Mutating a nanobody against a bacterial pyrophosphokinase

The target is bacterial 2-amino-4-hydroxy-6-hydroxymethyldihydropteridine pyrophosphokinase.

Target sequence: MTKVYAGLGSNLGNKIENIIRAIDRIDAHEEICVKEKSGFYNTTPVGGPSQPDYVNCVIGLETEIEPQTLLKEFKEIEIELGRKPGVRWGPRVVDIDILLYGDRIVNDSNLKIPHERMHERVFVLEPLYEISPDIKHPVSGISISELLEKLK

Starting nanobody, numbered sequentially along its chain: QVQLVETGGGLVQPGGSLRLSCTASGFPFNYFAMNWVRQAPGKGLEWLSGIGPTGGRTYYVDSVKGRFTISRDNAKNTLYLQMNSLQPDDTAVYFCARALGFGSGDINALDYWGQGTQVTVSS

Computed backbone of the complex, before any changes:
């Protein structure tokens, strides 16, 4: 079983409910076990025009599913949660991103692990620090706490 | 309706112990970070401790670290505060509060509060 960290975000509708439903769907998968959940973090866009606030959360899970297959599972959950009765295609109400997959480094055209922007995002680093403060970025070797200090 | 109900307060002698409970209803408790806050007579609110949704991460203000222990039982929708080595300065109303983020020390990040339970450490 490999420890995986995933980021979840929503800026449409009932944002917290969307994230909770996504986590429930992830945990319902027979080969995935959600072990840790952060609280919900409200993110207001900085300096830009008016945009909907995001709610963000990070989870820790255990799985043997390979990274590309896990990405596919997450994308299927995103689609399903946007589906409405009688509508084939619904809006994207939740984003699910793989942040870390053990110590693995993946650099595929459709998948980057570690997530390429995680070191720049307080809304990823704060919830990740909440559930795993000692984890280190596998490329830089810098701890989550040190990454947060640099953004302040 | 979100409800948080604190119990377990009371009168205790200096050096004694109490265990506070907070029973939650009206929301999916295991998805939310929880906190303890107190208000001493004539003083403002003081954040004491926080715990993440799964209970793996806890935070404490320095003045209670080592004496107080926050915990939760998600199967019972209950938050706890074990308070040891109580002193007269710990006399206060103790509140259970729900947070969106973990936000250690930021009382403004707490969106729902209980009515509080009185703890009195007599001298």
């Amino acid at each position: 079983m490999t420890k995986v960290y995933a980021g979840l975000g929503s800026n449409l509708g009932n944002k917290i409910e969307n994230i909770i439903r996504a986590i429930d769907r992830i945990d319902a998968h027979e080969e995935i076990c959600v072990k840790e959940k952060s609280g919900f973090y409200n993110t207001t866009p900085v300096g830009g025009p008016s945009q909907p606030d995001y709610v963000n959360c990070v989870i820790g899970l255990e799985t043997e599913i390979e990274p590309q297959t896990l990405l596919k599972e997450f994308k299927e959950i995103e689609i399903e949660l946007g589906r409405k009765p009688g509508v084939r295609w619904g809006p994207r109400v939740v984003d699910i991103d793989i942040l870390l997959y053990g110590d693995r480094i993946v650099n595929d055209s459709n998948l980057k692990i570690p997530h390429e922007r995680m070191h720049e995002r307080v809304f990823v680093l704060e919830p990740l620090y909440e559930i795993s403060p000692d984890i280190k970025h596998p490329v830089s070797g810098i701890s989550i706490s040190e990454l947060l200090e640099k953004l302040k | 309706q979100v409800q948080l109900v604190e119990t377990g307060g009371g009168l205790v002698q200096p050096g004694g112990s109490l265990r506070l409970s907070c029973t939650a209803s009206g929301f999916p408790f295991n998805y939310f970070a929880m906190n303890w806050v107190r208000q001493a007579p004539g003083k403002g609110l003081e954040w004491l401790s926080g715990i993440g949704p799964t209970g793996g991460r806890t935070y404490y203000v320095d003045s209670v670290k080592g004496r107080f222990t926050i915990s939760r039982d998600n199967a019972k929708n209950t938050l706890y505060l074990q308070m040891n080595s109580l002193q007269p300065d710990d006399t206060a109303v103790y509140f259970c509060a729900r947070a969106l983020g973990f936000g250690s020390g930021d009382i403004n990040a707490l969106d729902y509060w209980g009515q509080g339970t009185q703890v009195t450490v007599s001298s």

All structures and outcomes here are computed predictions, untested by experiment.

The first mutant changes the nanobody's phenylalanine 32 to methionine and arginine 57 to lysine. Phe32, in CDR1, rests against target Ile16 and Phe40, while Arg57, in CDR2, meets target Glu130 and Pro133. Computed binding goes down, so the starting design remains the parent, the best design so far. No reliable pose emerges to show which mutation is responsible.

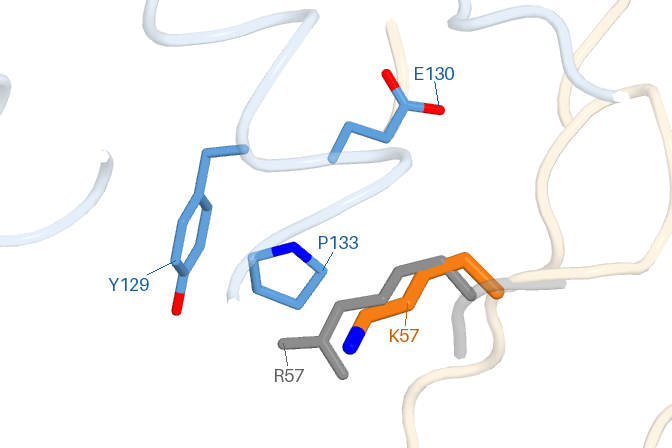
Arginine 57 to lysine, with the old side chain gray, the new one orange, and target Tyr129, Glu130 and Pro133 blue. Each close-up shows one of several predicted models, with close polar atoms joined by dashes; only those that persist from model to model count as bonds in the text.

Next, phenylalanine 32 to tyrosine is paired with threonine 54 to valine, whose original CDR2 side chain touches target Glu36 and Lys37. The pair is computed to be unfavorable. The new contacts are uncertain, but adding a hydroxyl beside nonpolar residues or removing one beside charged residues could each carry a cost.

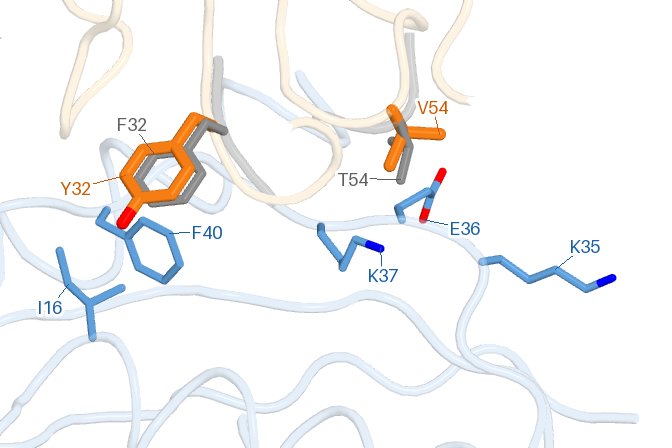
Threonine 54 to valine and phenylalanine 32 to tyrosine, with target Ile16, Glu36, Lys37 and Phe40.

Another mutant combines arginine 57 to tryptophan with phenylalanine 102 to arginine. Both old residues contact target Glu130, and Phe102, in CDR3, also makes a backbone hydrogen bond to target Tyr41. This design is less likely to bind, by the model. Its placement is unclear, leaving no evidence that the new arginine pairs with the glutamate.

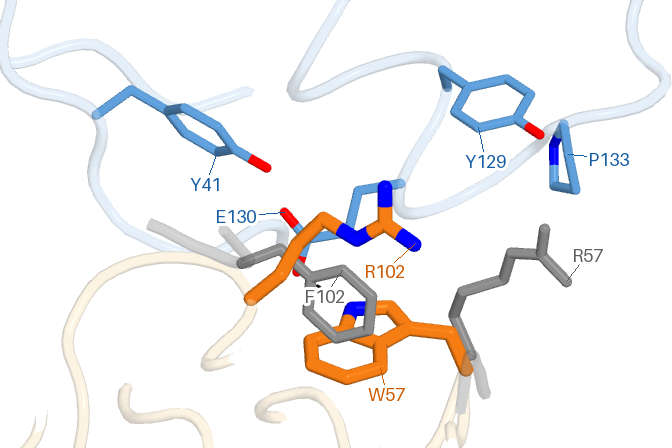
Arginine 57 to tryptophan and phenylalanine 102 to arginine, with target Tyr41, Glu130 and Pro133.

Phenylalanine 32 to tryptophan, facing target Ile16 and Phe40, comes with alanine 109 to isoleucine, at a CDR3 site without steady target contact. Computed binding goes up, and this mutant becomes the parent. Trp32 keeps the same partners, while Ile109 still makes no lasting contact. The larger ring may cover the hydrophobic patch better, though an indirect contribution from Ile109 cannot be excluded.

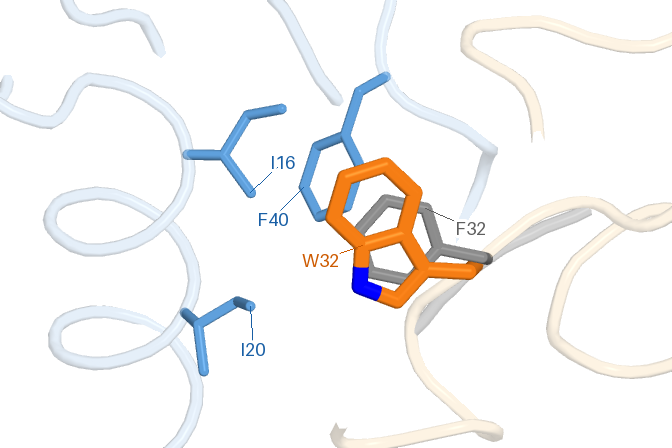
Phenylalanine 32 to tryptophan, with target Ile16, Ile20 and Phe40.

On this parent, CDR1 receives asparagine 30 to threonine and tyrosine 31 to phenylalanine. Asn30 only grazes target Lys37, whereas Tyr31 nestles among target Ile20, Ile23, Lys37 and Phe40 and hydrogen bonds to Asp24. The mutations are predicted to destabilize the complex greatly, leaving no dependable pose. Phenylalanine lacks the hydroxyl for that bond, a plausible but unisolated cause.

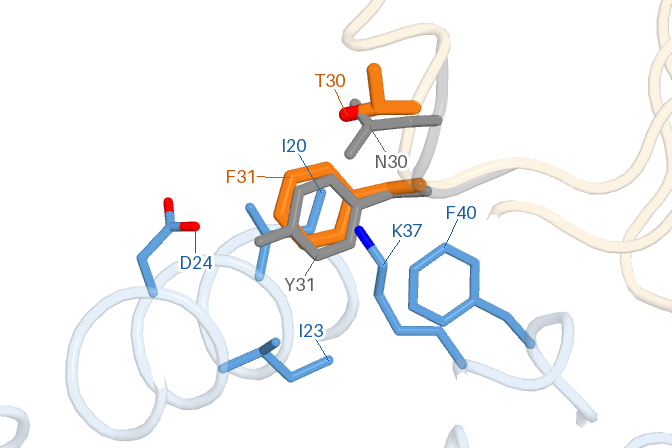
Tyrosine 31 to phenylalanine and asparagine 30 to threonine, with target Ile20, Asp24 and Lys37.

Asparagine 30 to glutamate, at the fringe of target Lys37, is tried with arginine 57 to asparagine. In this parent, Arg57 lies against target Tyr129, Glu130 and Pro133 and hydrogen bonds to the tyrosine. Computed binding is essentially unchanged, and the parent stays. Glu30 remains peripheral, Asn57 touches target Glu130 and hydrogen bonds to its backbone, and nanobody Thr54 gains a bond to the backbone of target Lys37. These gains may offset the lost arginine contacts.

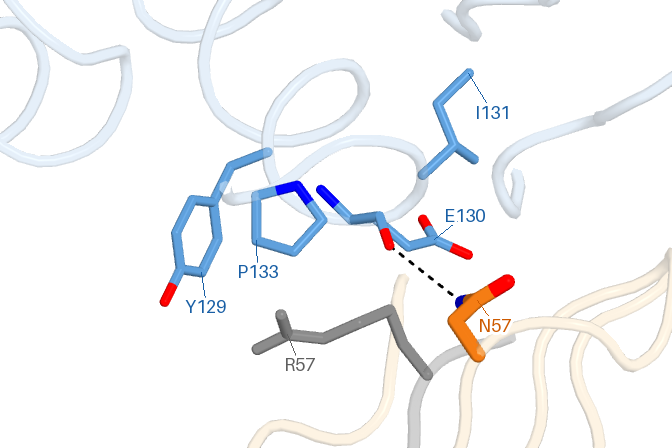
Arginine 57 to asparagine, with target Tyr129, Glu130, Ile131 and Pro133.

Tyrosine 31 to phenylalanine and tryptophan 32 to leucine alter the rings that cover the target helix bearing Ile16, Ile20 and Asp24. Computed binding drops steeply, and the model cannot place the nanobody with confidence. Loss of the hydroxyl, the broad indole surface, or both could be responsible.

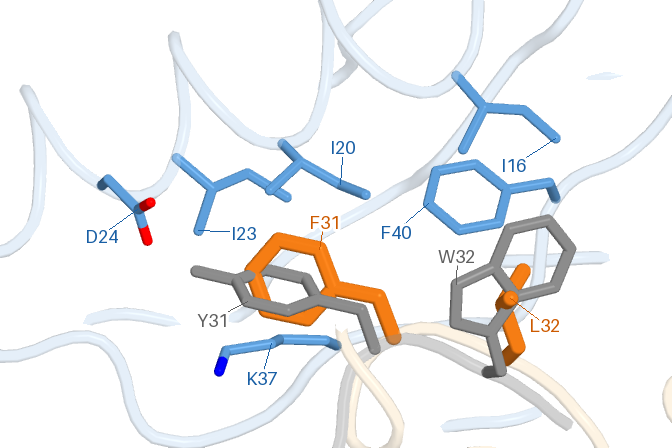
Tyrosine 31 to phenylalanine and tryptophan 32 to leucine, with target Ile16, Ile20, Asp24 and Phe40.

Asparagine 30 to aspartate accompanies proline 53 to serine. Asn30 brushes target Lys37, and Pro53, in CDR2, sits against target Lys37, Ser38 and Gly39. The combination is computed to be highly unfavorable, with no clear pose. Proline's rigid ring may help shape the loop, although the aspartate could share the blame.

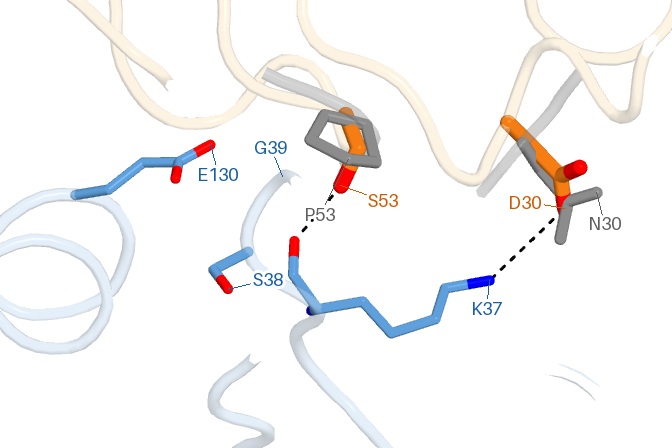
Proline 53 to serine and asparagine 30 to aspartate, with target Lys37, Ser38 and Gly39.

Threonine 54 to valine now appears alone, beside target Glu36 and Lys37. It is predicted to diminish binding. Val54 keeps the lysine contact but loses the glutamate. Since valine is about the size of threonine, the hydroxyl is probably what suits this charged strand.

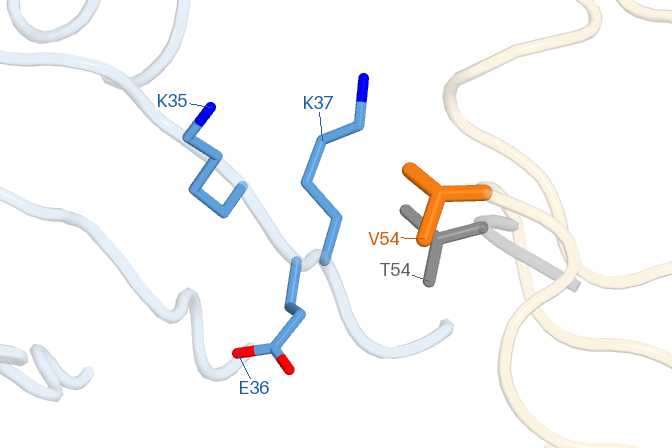
Threonine 54 to valine, with target Lys35, Glu36 and Lys37.

Threonine 54 to glutamine offers the same target residues a longer polar side chain. The mutant is far less likely to bind, by the model, and its contacts cannot be assigned. Polarity alone seems insufficient, so compact shape may matter too.

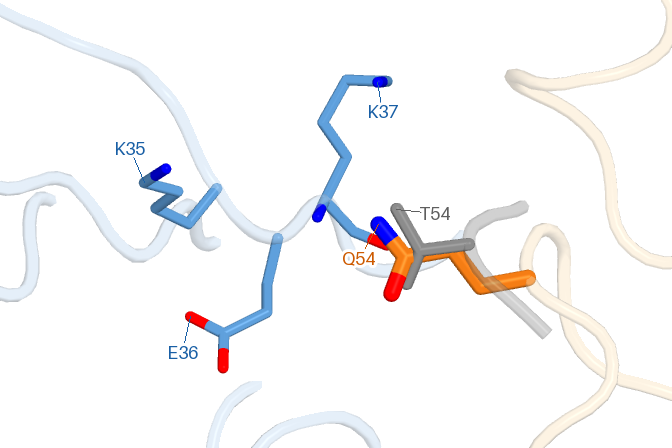
Threonine 54 to glutamine, with target Lys35, Glu36 and Lys37.

Arginine 57 to asparagine, by target Glu130, returns with leucine 100 to threonine. Leu100, in CDR3, lightly brushes target Ile16, Phe40 and Asn42. Computed binding falls sharply, and the pose becomes uncertain. Asn57 is tolerated alongside Glu30, so suspicion falls on Thr100, though the leucine's faint contacts do not explain so large a loss.

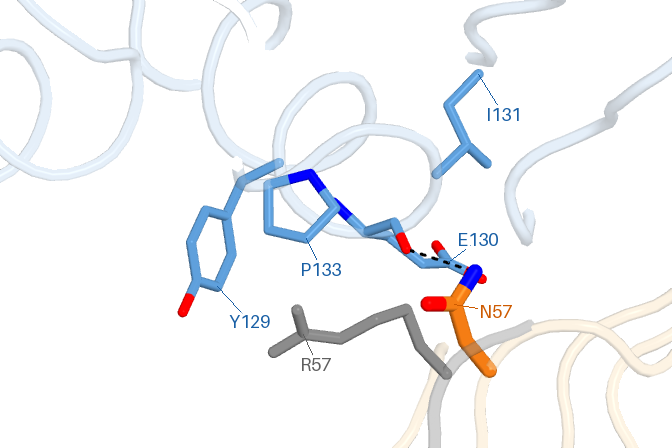
Arginine 57 to asparagine, with target Tyr129, Glu130, Ile131 and Pro133.

Tyrosine 31 to leucine replaces the partner of target Asp24, while leucine 100 to isoleucine reshapes the side chain skimming target Phe40. Together they are predicted to destabilize the complex severely. No trustworthy structure separates their effects, but Leu31 offers neither an aromatic ring nor a hydroxyl.

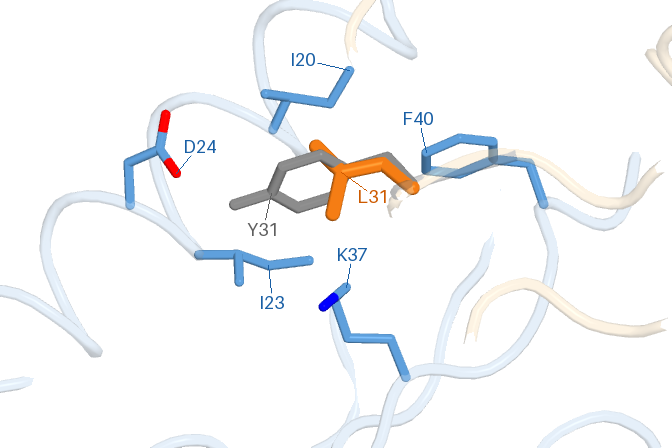
Tyrosine 31 to leucine, laid onto the parent's pose, with target Ile20, Ile23 and Asp24.

Tyrosine 31 to methionine, again opposite target Asp24, is combined with glycine 52 to asparagine, at a CDR2 site just within reach of target Glu130. The result is computed to be very unfavorable, without a settled pose. Methionine cannot reproduce the tyrosine's hydrogen bond, and a side chain at 52 might crowd the loop.

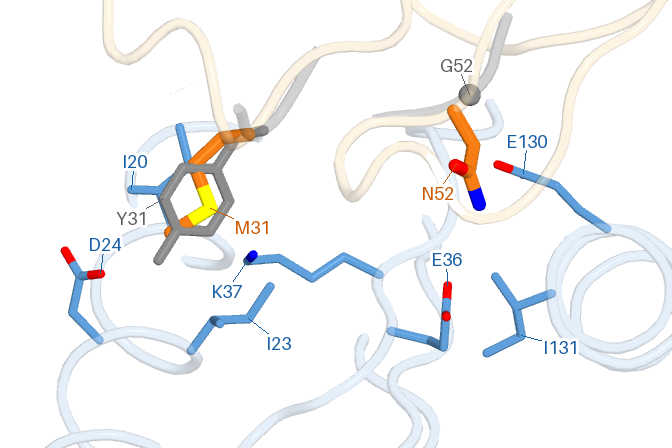
Tyrosine 31 to methionine and glycine 52 to asparagine, with target Ile20, Asp24, Lys37 and Glu130.

Tryptophan 32 to tyrosine and arginine 57 to isoleucine change the residues over target Ile16 and Phe40 and over target Tyr129, Glu130 and Pro133, respectively. They are predicted to diminish binding greatly. The new contacts are unresolved, but a smaller, more polar ring or a branched hydrocarbon beside the glutamate might fit poorly.

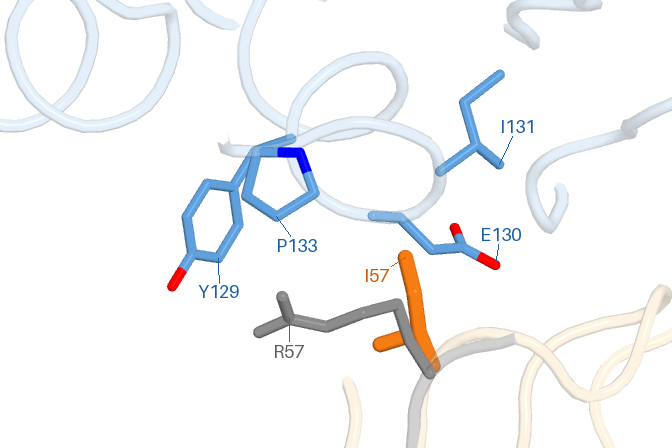
Arginine 57 to isoleucine, laid onto the parent's pose, with target Tyr129, Glu130 and Pro133.

Proline 28 to serine comes with glycine 101 to phenylalanine. Pro28, in CDR1, scarcely reaches target Ile20, and Gly101, in CDR3, shares a backbone hydrogen bond with target Phe40. The pair is predicted to boost binding greatly, making this the new parent. Ser28 has no steady contact, but Phe101 lies across target Phe40, Tyr41, Asn42 and Val55. That added packing is the likeliest reason, although neither mutation is tested alone.

The nanobody's other contacts also shift. Phe102 takes over the backbone bond with target Phe40, Trp32 reaches target Ile20, and Tyr31 leaves target Phe40. Thr54 trades packing against target Lys37 for a hydrogen bond to its backbone.

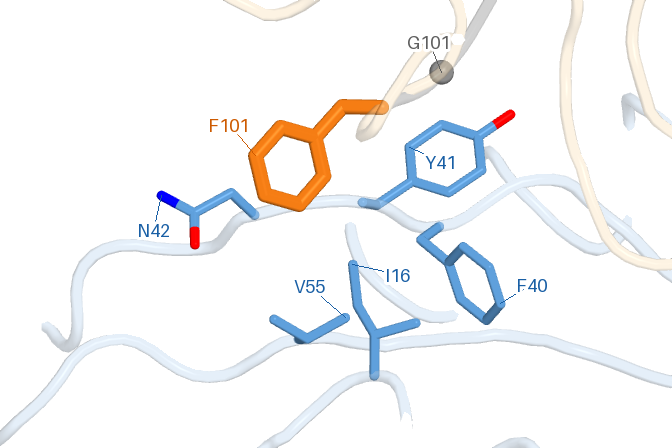
Glycine 101 to phenylalanine, with target Phe40, Tyr41, Asn42 and Val55.

Threonine 54 to proline and arginine 57 to phenylalanine follow. Thr54 now touches target Glu36 and bonds to the Lys37 backbone, while Arg57 leans on target Tyr129 and Glu130. Computed binding goes far down, and no convincing pose remains. Proline cannot donate a hydrogen bond, and a rigid ring at 57 may be hard to accommodate.

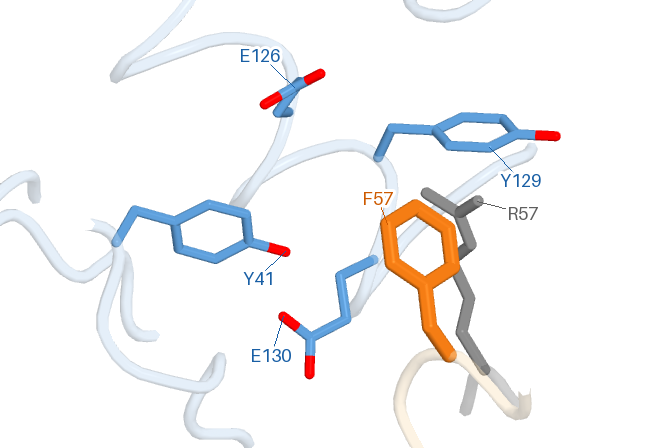
Arginine 57 to phenylalanine, laid onto the parent's pose, with target Tyr129 and Glu130.

Arginine 57 to glycine, on its own, removes the side chain touching target Tyr129 and Glu130. It is predicted to stabilize the complex and is kept. Gly57 forms a backbone-to-backbone hydrogen bond with target Glu130, and nanobody Pro53 and Thr54 regain packing against target Lys37. Shedding bulk probably lets CDR2 settle closer, outweighing any attraction between arginine and glutamate.

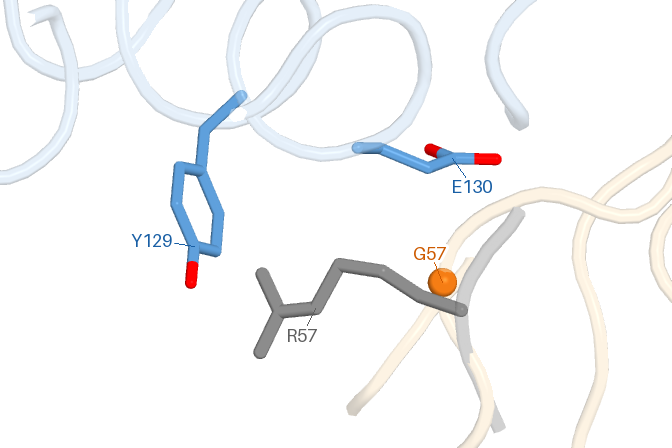
Arginine 57 to glycine, with target Tyr129 and Glu130.

This mutant is the best overall, carrying Ser28, Trp32, Gly57, Phe101 and Ile109. Its interface is confidently modelled, and its computed binding is far above that of the start.

Final sequence: QVQLVETGGGLVQPGGSLRLSCTASGFSFNYWAMNWVRQAPGKGLEWLSGIGPTGGGTYYVDSVKGRFTISRDNAKNTLYLQMNSLQPDDTAVYFCARALFFGSGDINILDYWGQGTQVTVSS

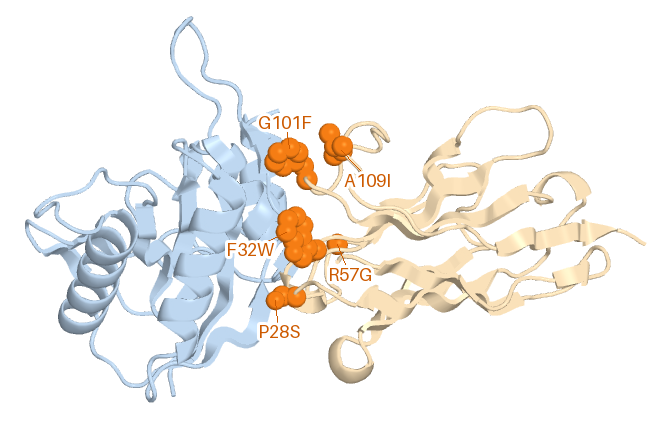
The whole final complex, with the target pale blue, the nanobody pale orange, and side chains that differ from the start as orange spheres.

Against this target, the predictions favor aromatic rings over the nonpolar surface and compact residues where backbones approach. Nanobody Tyr31 supplies a ring for target Ile20 and Ile23 and a hydroxyl for Asp24, while nanobody Trp32 covers target Ile16, Ile20 and Phe40. In CDR3, Phe101 spreads over target Phe40 through Asn42 and Val55, and Phe102 combines packing against target Gly39, Tyr41 and Glu130 with a backbone bond. In CDR2, the model favors rigid Pro53 and small, polar Thr54 beside target Lys37, and glycine at 57 beside target Glu130.

The predictions argue against removing the hydroxyl or lengthening the side chain at nanobody position 54. With less certainty, because those mutations come in pairs, they also disfavor replacing Tyr31, Gly52, Pro53, Leu100 or Phe102, shrinking Trp32, and putting a bulky hydrophobic residue at 57.